User: How does a nanobody grip a surface where acidic and basic side chains sit side by side among hydrophobic ones? The target is an acyl-CoA thioester hydrolase from Bacillales.

Target: MSGVTYELSVQWGDTDAAGIVYYPNYYKWMDQATHNFFKSIEFATSRLMKEEQIGLPLLETRCNFFQPLVFEDPFIISTTVIEIRDKVFQLSHRFYKESELVAEGSEVRAWTSFEGNKPKAVSIPGVVREKMVIA

Starting nanobody: QVQLVESGGGSVQAGGSLRLSCAASGVIDSIDDMGWFRQAPGKQREFVAAIDIEKGITYYADSVKGRFTITRDNAKNTMYLQMDSLKPEDTAVYYCNALSFDDAFTIERYWGQGTQVTVSS

The two are predicted to dock like this:
């Protein structure tokens, strides 16, 4: 198992009438896993915004579903960097229940400055990039 | 509009080398960076390498670090991927890719047609 892990369990409200996780919750959880990833490398997204006026807007996201999750299932999300360019990066989020891959998704985001009147994609700082690659 | 044309693919024995080229034409002044992706049969397209146009800084996937080198000839608007120490798992269609930002929330991705690389054991 590689990458940064994020542990969760399925809550009653995460499920639908069929008793399995309602699919938009996977996207909510991927977003949470992204925040956990950046927190774990000491660049918490809240600090990036507060201290640097940097946000990480989502440009693309997708998810494939292999097996359902149900109420009270413990699961983990393993997050790795699978693409890193000057201003854009892509994270992979793999969902595991008892070591079985149950879903796999990705997010493409830009390193974006909100300092001016308009948001602008800017270069990922070298110190951040180094931490992202090692994690 | 940006057009990307790959060349240089082919067949090689494991341990061998190939050099891919990607020529860019059209409205190329708007391109922020260029890169390579690859797709093996039955697998998702995966990132291989990228180069920033302005600064020339390069980025590599872990699976190719130390074996592949991306470079760019600004005068010819051509990007190259030198692939050394090739392995059977490098077998894939390699796609040239370029990124251009319309604004901070909109990117344009341009793709080439792809070039086949086959590495036999």
């Amino acid at each position: 198992m590689s990458g940064v892990t994020y542990e969760l369990s399925v809550q009653w409200g995460d499920t639908d009438a069929a008793g399995i996780v309602y699919y938009p919750n996977y996207y909510k959880w991927m977003d949470q896993a992204t925040h956990n990833f950046f927190k774990s490398i000491e660049f918490a997204t809240s600090r990036l915004m507060k201290e640097e006026q940097i946000g990480l807007p989502l440009l693309e996201t997708r998810c494939n579903f292999f097996q359902p999750l149900v109420f009270e299932d413990p699961f983990i999300i393993s997050t790795t960097v699978i693409e890193i360019r000057d201003k854009v990066f892509q994270l992979s989020h793999r969902f595991y229940k008892e070591s079985e891959l149950v879903a796999e998704g990705s997010e493409v985001r830009a390193w974006t400055s909100f300092e001016g009147n308009k948001p602008k994609a800017v270069s990922i700082p070298g110190v951040v990039r180094e931490k992202m690659v090692i994690a | 509009q940006v057009q990307l044309v790959e060349s240089g693919g082919g067949s090689v024995q494991a341990g061998g080398s190939l050099r891919l080229s990607c020529a860019a034409s059209g409205v190329i002044d708007s391109i922020d960076d260029m890169g390579w992706f690859r797709q093996a049969p039955g697998k998702q397209r995966e990132f291989v390498a990228a180069i920033d146009i302005e600064k020339g800084i390069t980025y590599y996937a872990d699976s190719v670090k130390g074996r592949f080198t991306i470079t760019r000839d600004n005068a010819k608007n051509t990007m190259y991927l030198q692939m050394d120490s090739l392995k059977p798992e490098d077998t894939a269609v390699y796609y040239c890719n370029a990124l251009s930002f319309d604004d901070a929330f909109t990117i344009e991705r341009y793709w080439g047609q792809g070039t086949q690389v086959t590495v036999s054991s």

Model: It has to cover nonpolar surface while giving a partner to any charge it buries. Here, both structures and effects come from computation, not experiment. Each step mutates the template, the best design so far, and numbering is sequential along each chain, not by an antibody scheme.

User: What does L99T do in CDR3?

Model: It is predicted to be very damaging. Leucine lies against target R85 and V88, whereas the mutant has no reliable pose. Threonine may be too short and polar to replace it.

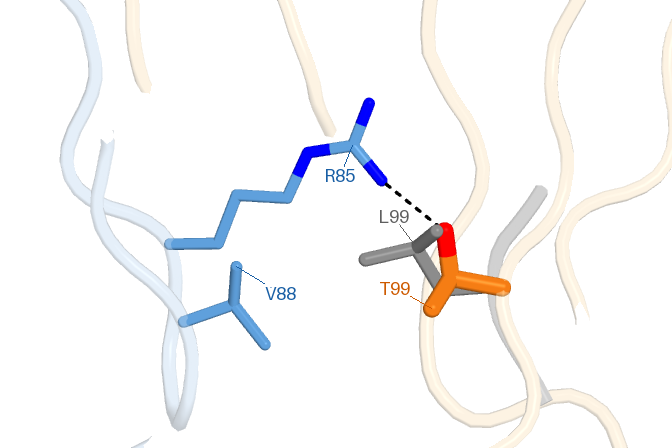
L99T, with the old side chain gray, the new one orange, and target R85 and V88 blue. Throughout, dashed lines are the polar contacts of just the one model drawn; the text goes by what most predictions agree on, which may be fewer bonds.

User: And L99K?

Model: This too is predicted to be very damaging, and the pose is uncertain. Lysine has the reach, but would bring positive charge toward target R85.

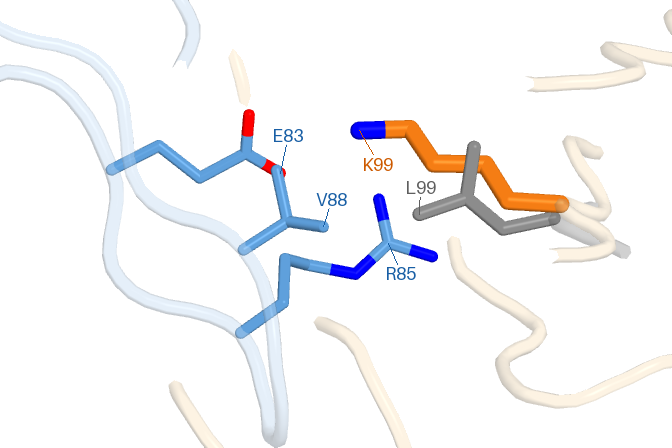
L99K beside target E83, R85 and V88.

User: What about L99R?

Model: Arginine is predicted to be damaging, though less so. With no dependable pose, that difference is unexplained, but these substitutions together suggest a preference for nonpolar packing.

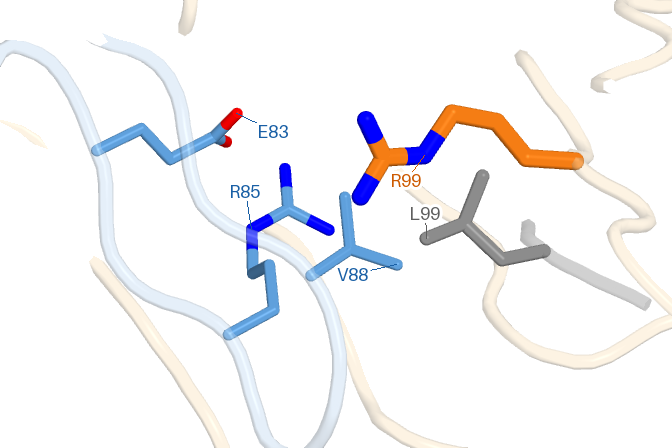
L99R with target E83, R85 and V88.

User: What if R109E reverses a charge in CDR3?

Model: It is predicted to be tolerated, and the template stays. Salt bridges to target E60 and E83 disappear, and the glutamate sits near E60. Removing a positive charge from beside target R85 may compensate.

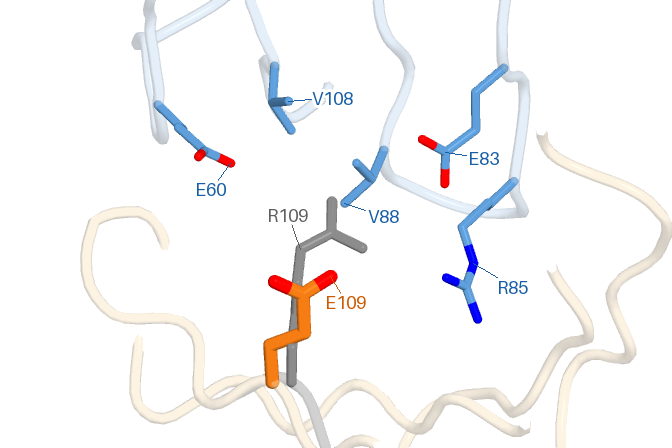
R109E near target E60, E83 and R85.

User: How does I57D/F105V/E108K fare?

Model: The combination is predicted to be advantageous and becomes the template. In CDR2, position 57 goes from no steady contact to lying near the like-charged target D86. In CDR3, V105 keeps phenylalanine's contact with target P119 but loses P57 and F114, while neither residue at 108 makes steady contact. Binder F101 also loses target V88. These contacts do not explain the gain, and no single mutation can take the credit.

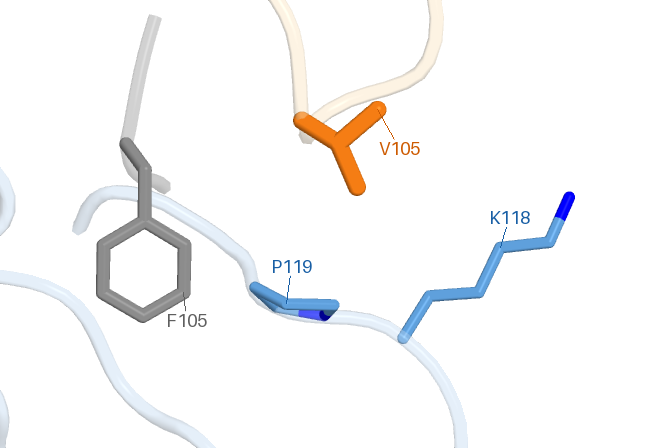
F105V near target K118 and P119, with the old binder laid onto the new pose.

User: What follows from Y59K in CDR2?

Model: It is predicted to be severely damaging. Tyrosine rests against target R85, D86 and R129 and hydrogen-bonds to D86, but the mutant cannot be placed confidently. A cation is probably a poor substitute for a ring near those arginines.

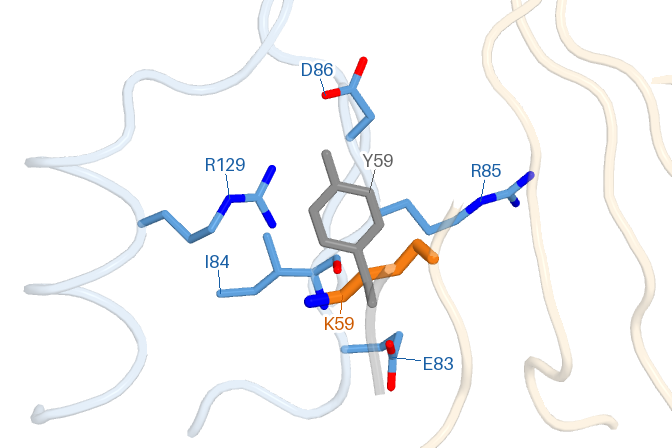
Y59K near target R85, D86 and R129.

User: And D52F, in the same loop?

Model: This is predicted to be advantageous and is carried forward. Aspartate forms a salt bridge with target K87 but also sits against the acidic D86. Phenylalanine spreads over target I84, R85, D86 and R129, plausibly replacing repulsion with packing.

Its neighbors adjust too. Binder D33 gains a hydrogen bond to the target D86 backbone, D57 pairs with target R129, and Y59 reaches target E83. Meanwhile, binder K55 loses its bonds to target D86 and S123, and framework F47 leaves target R85.

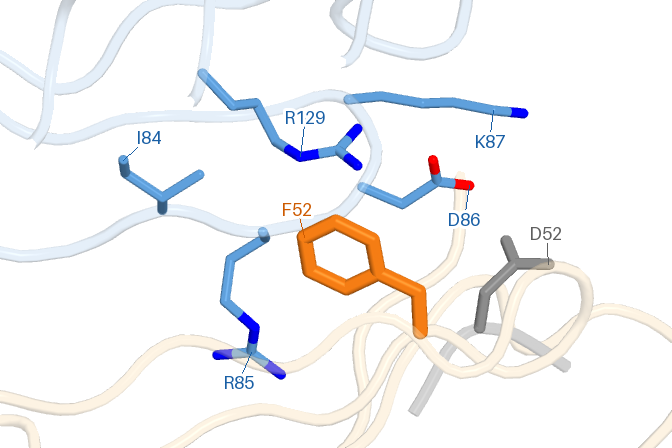
D52F with target I84, R85, D86, K87 and R129.

User: What does D33E do in CDR1?

Model: The mutation is predicted to be highly damaging. Aspartate nestles against target R85 and D86, forming a salt bridge with the former and a hydrogen bond to the latter's backbone. Glutamate keeps the charge yet yields no reliable pose, suggesting that length matters.

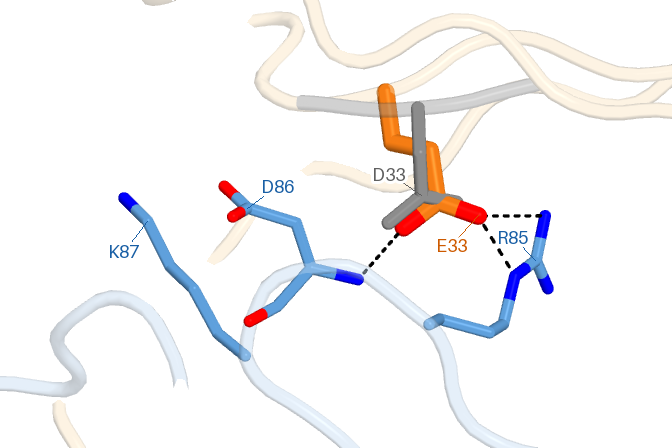
D33E beside target R85, D86 and K87.

User: How about R109Y?

Model: Tyrosine is predicted to be tolerated, without displacing the template. It only grazes target V88 and V108, giving up both the salt bridges to E60 and E83 and the like charge near R85. Those bridges again look dispensable.

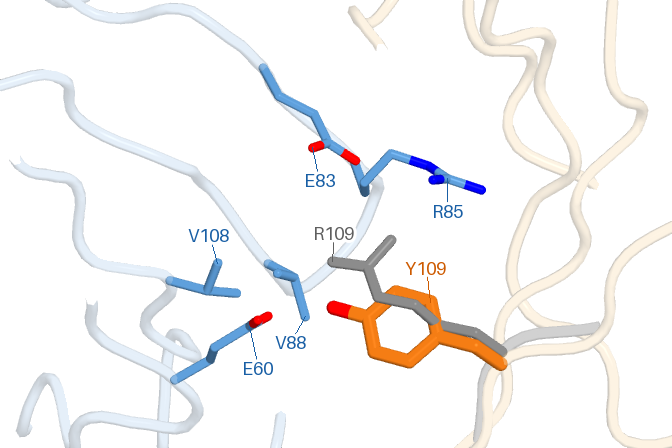
R109Y among target E60, E83, R85, V88 and V108.

User: What happens with D32W/D33R/K55M, across CDR1 and CDR2?

Model: Together they are predicted to be very damaging, with no trustworthy pose. In the template, D32 pairs with target K87, D33 pairs with target R85, and K55 lies near target R129. Removing both acids and putting arginine near R85 is a likely cause, though the effects cannot be separated.

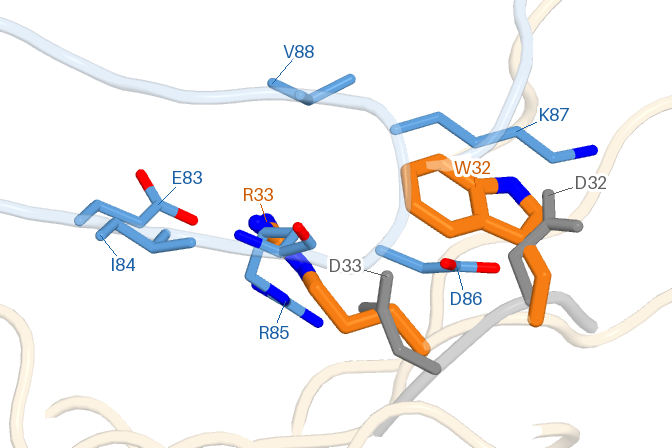
D32W/D33R near target R85, D86 and K87, with the variant laid onto the template's pose.

User: And R109L?

Model: Leucine is predicted to be strongly damaging and leaves the pose unresolved. Losing the bridges to target E60 and E83 cannot alone explain this, since glutamate and tyrosine lose them too. Perhaps the position needs a polar group in these charged surroundings.

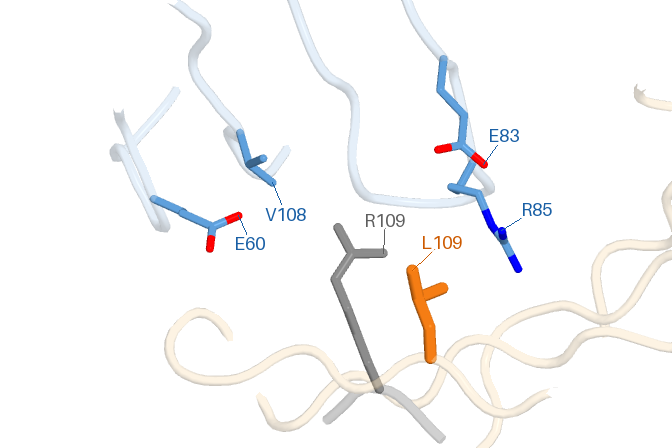
R109L near target E60, E83, R85 and V108.

User: What does V105I change?

Model: It is predicted to be neutral, so the template keeps valine. Isoleucine retains target P119 and also reaches P57, but the added packing brings no clear benefit.

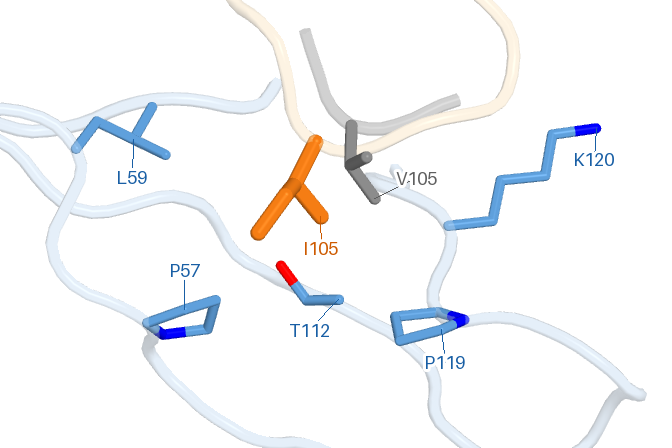
V105I beside target P57 and P119.

User: What about removing a hydroxyl with Y59F?

Model: That is predicted to be advantageous, giving a new template. By this step, tyrosine lies against target E83, I84 and V133, without its earlier hydrogen bond. Phenylalanine keeps those contacts and adds I82, so this largely hydrophobic patch seems to prefer a plain ring. Elsewhere, binder D32 comes against target D86, and R109 loses its bridge to target E83.

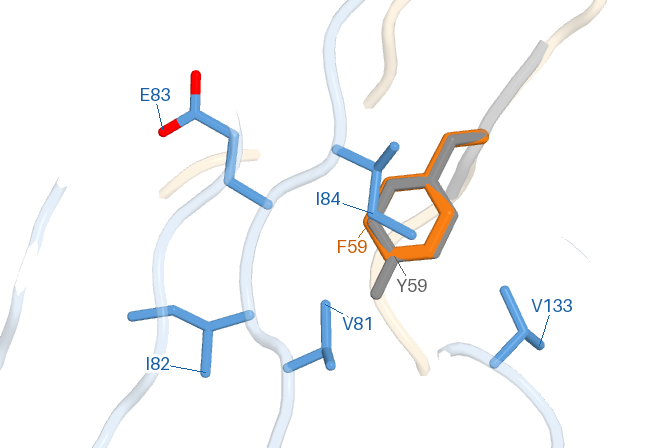
Y59F with target I82, E83, I84 and V133.

User: How does F101I fare in CDR3?

Model: It is predicted to be damaging. In this template the ring covers target K87, V88, A110 and A121, while isoleucine keeps only K87 and A121, probably filling the space less well. Binder D32 and D33 also lose packing against target D86, and F59 loses target I82.

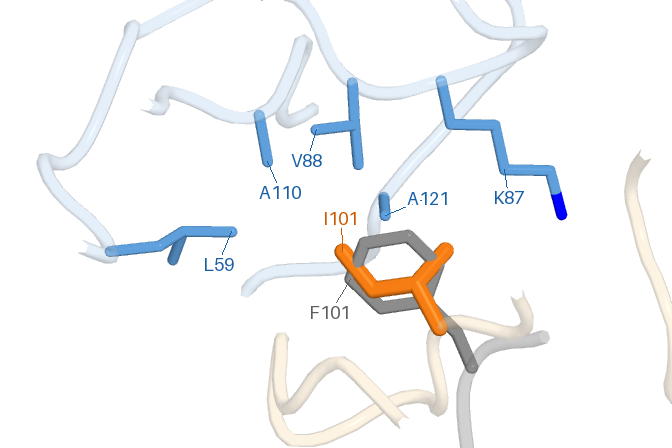
F101I among target K87, V88, A110 and A121.

User: And D33G?

Model: Glycine is predicted to be very damaging. The links to target R85 and the D86 backbone vanish, no steady contact replaces them, and the nanobody sits differently. This suggests that the aspartate helps set its orientation.

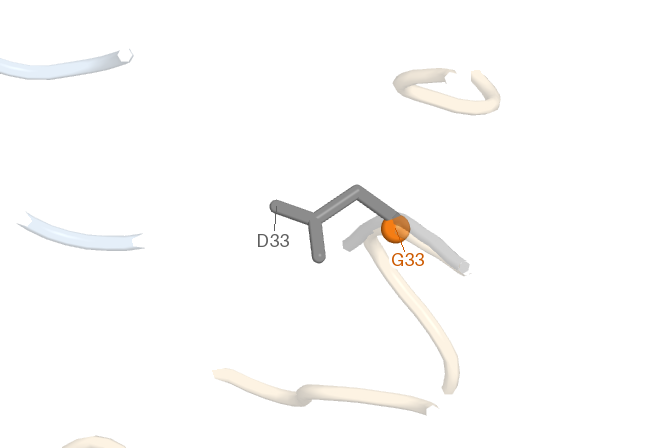
D33G, with the old binder laid onto the new pose.

User: What comes of D57R/L99P/R109Y?

Model: The set is predicted to be damaging. Position 57 swaps a salt bridge with target R129 for a like charge beside it. Proline still touches target R85, and Y109, like the arginine in this template, only brushes the target. Binder V105 gains target K120, while D32 loses packing against target K87. The charge reversal is a plausible cause, but it is not isolated.

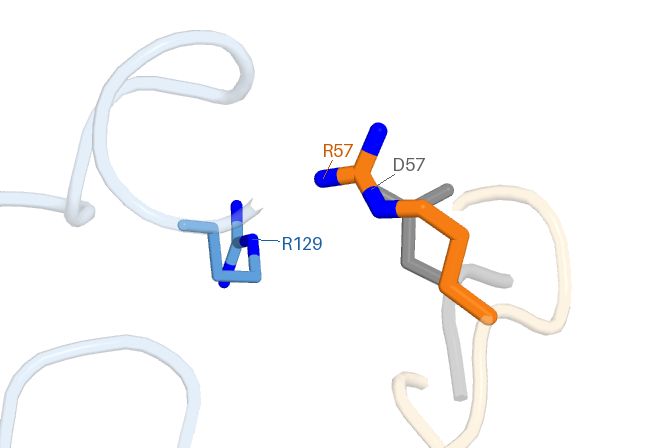
D57R beside target R129.

User: What about F101L?

Model: This is predicted to be severely damaging. Leucine keeps target V88 and A121 but loses K87 and A110. Binder A104 loses its backbone hydrogen bond to target A121, and D32 and F59 lose packing against target D86 and I82 respectively, although R109 regains its bridge to target E83. The lost backbone bond may be why leucine fares worse than isoleucine.

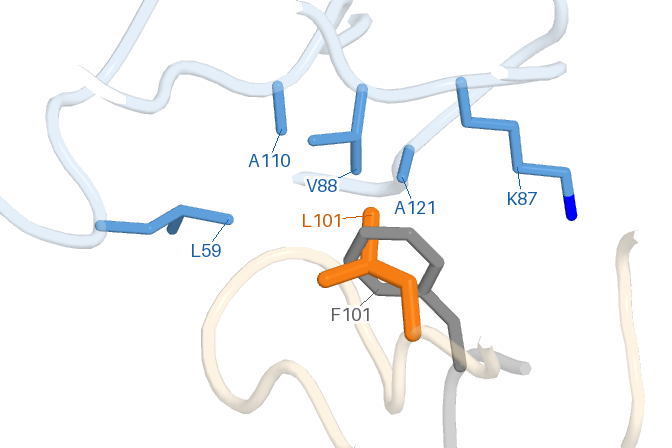
F101L among target K87, V88, A110 and A121.

User: What does D33W do?

Model: Tryptophan is predicted to be highly damaging, and the mutant cannot be placed reliably. Its bulky ring cannot form aspartate's salt bridge with target R85 and probably crowds target D86. Taken with glutamate and glycine, this suggests that the position needs a short acidic side chain.

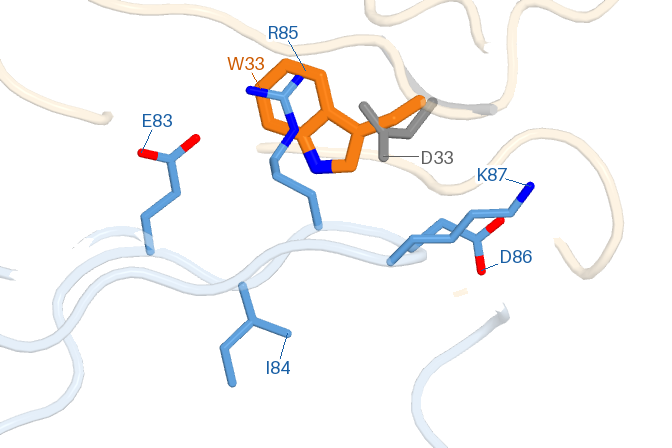
D33W near target R85, D86 and K87, with the variant laid onto the template's pose.

User: Which design is best overall?

Model: The template carrying D52F/I57D/Y59F/F105V/E108K is predicted to be far better than the start, and its interface is modelled with confidence.

Final nanobody: QVQLVESGGGSVQAGGSLRLSCAASGVIDSIDDMGWFRQAPGKQREFVAAIFIEKGDTFYADSVKGRFTITRDNAKNTMYLQMDSLKPEDTAVYYCNALSFDDAVTIKRYWGQGTQVTVSS

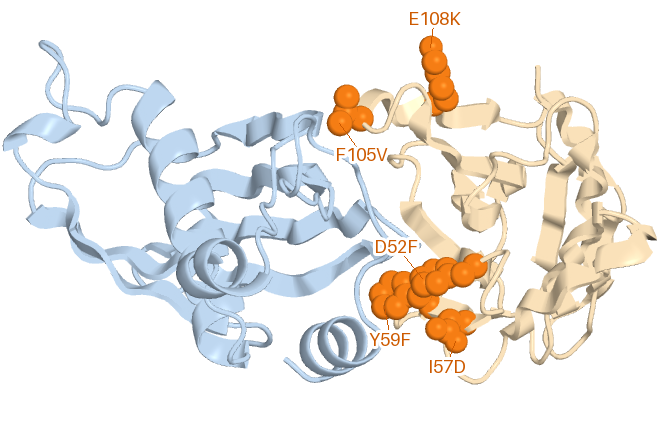
The final complex, with the target pale blue, the binder pale orange and the mutated side chains as orange spheres.

User: So what does this target want from a binder?

Model: The predictions favor acids facing its basic residues, above all D33 at target R85, where even glutamate does not substitute. Binder D32 and D57 pair with target K87 and R129, though neither is mutated alone.

They also favor nonpolar packing around those pairs: F52 over target I84 to D86, F59 on the patch of target I82, I84 and V133, L99 against target R85, and F101 across target K87, V88, A110 and A121. Binder position 105 accepts valine or isoleucine, and 109 accepts arginine, glutamate or tyrosine.

They argue against resizing D33, lysine at 59, polar or positive side chains at 99, branched aliphatic replacements for F101, and leucine at 109.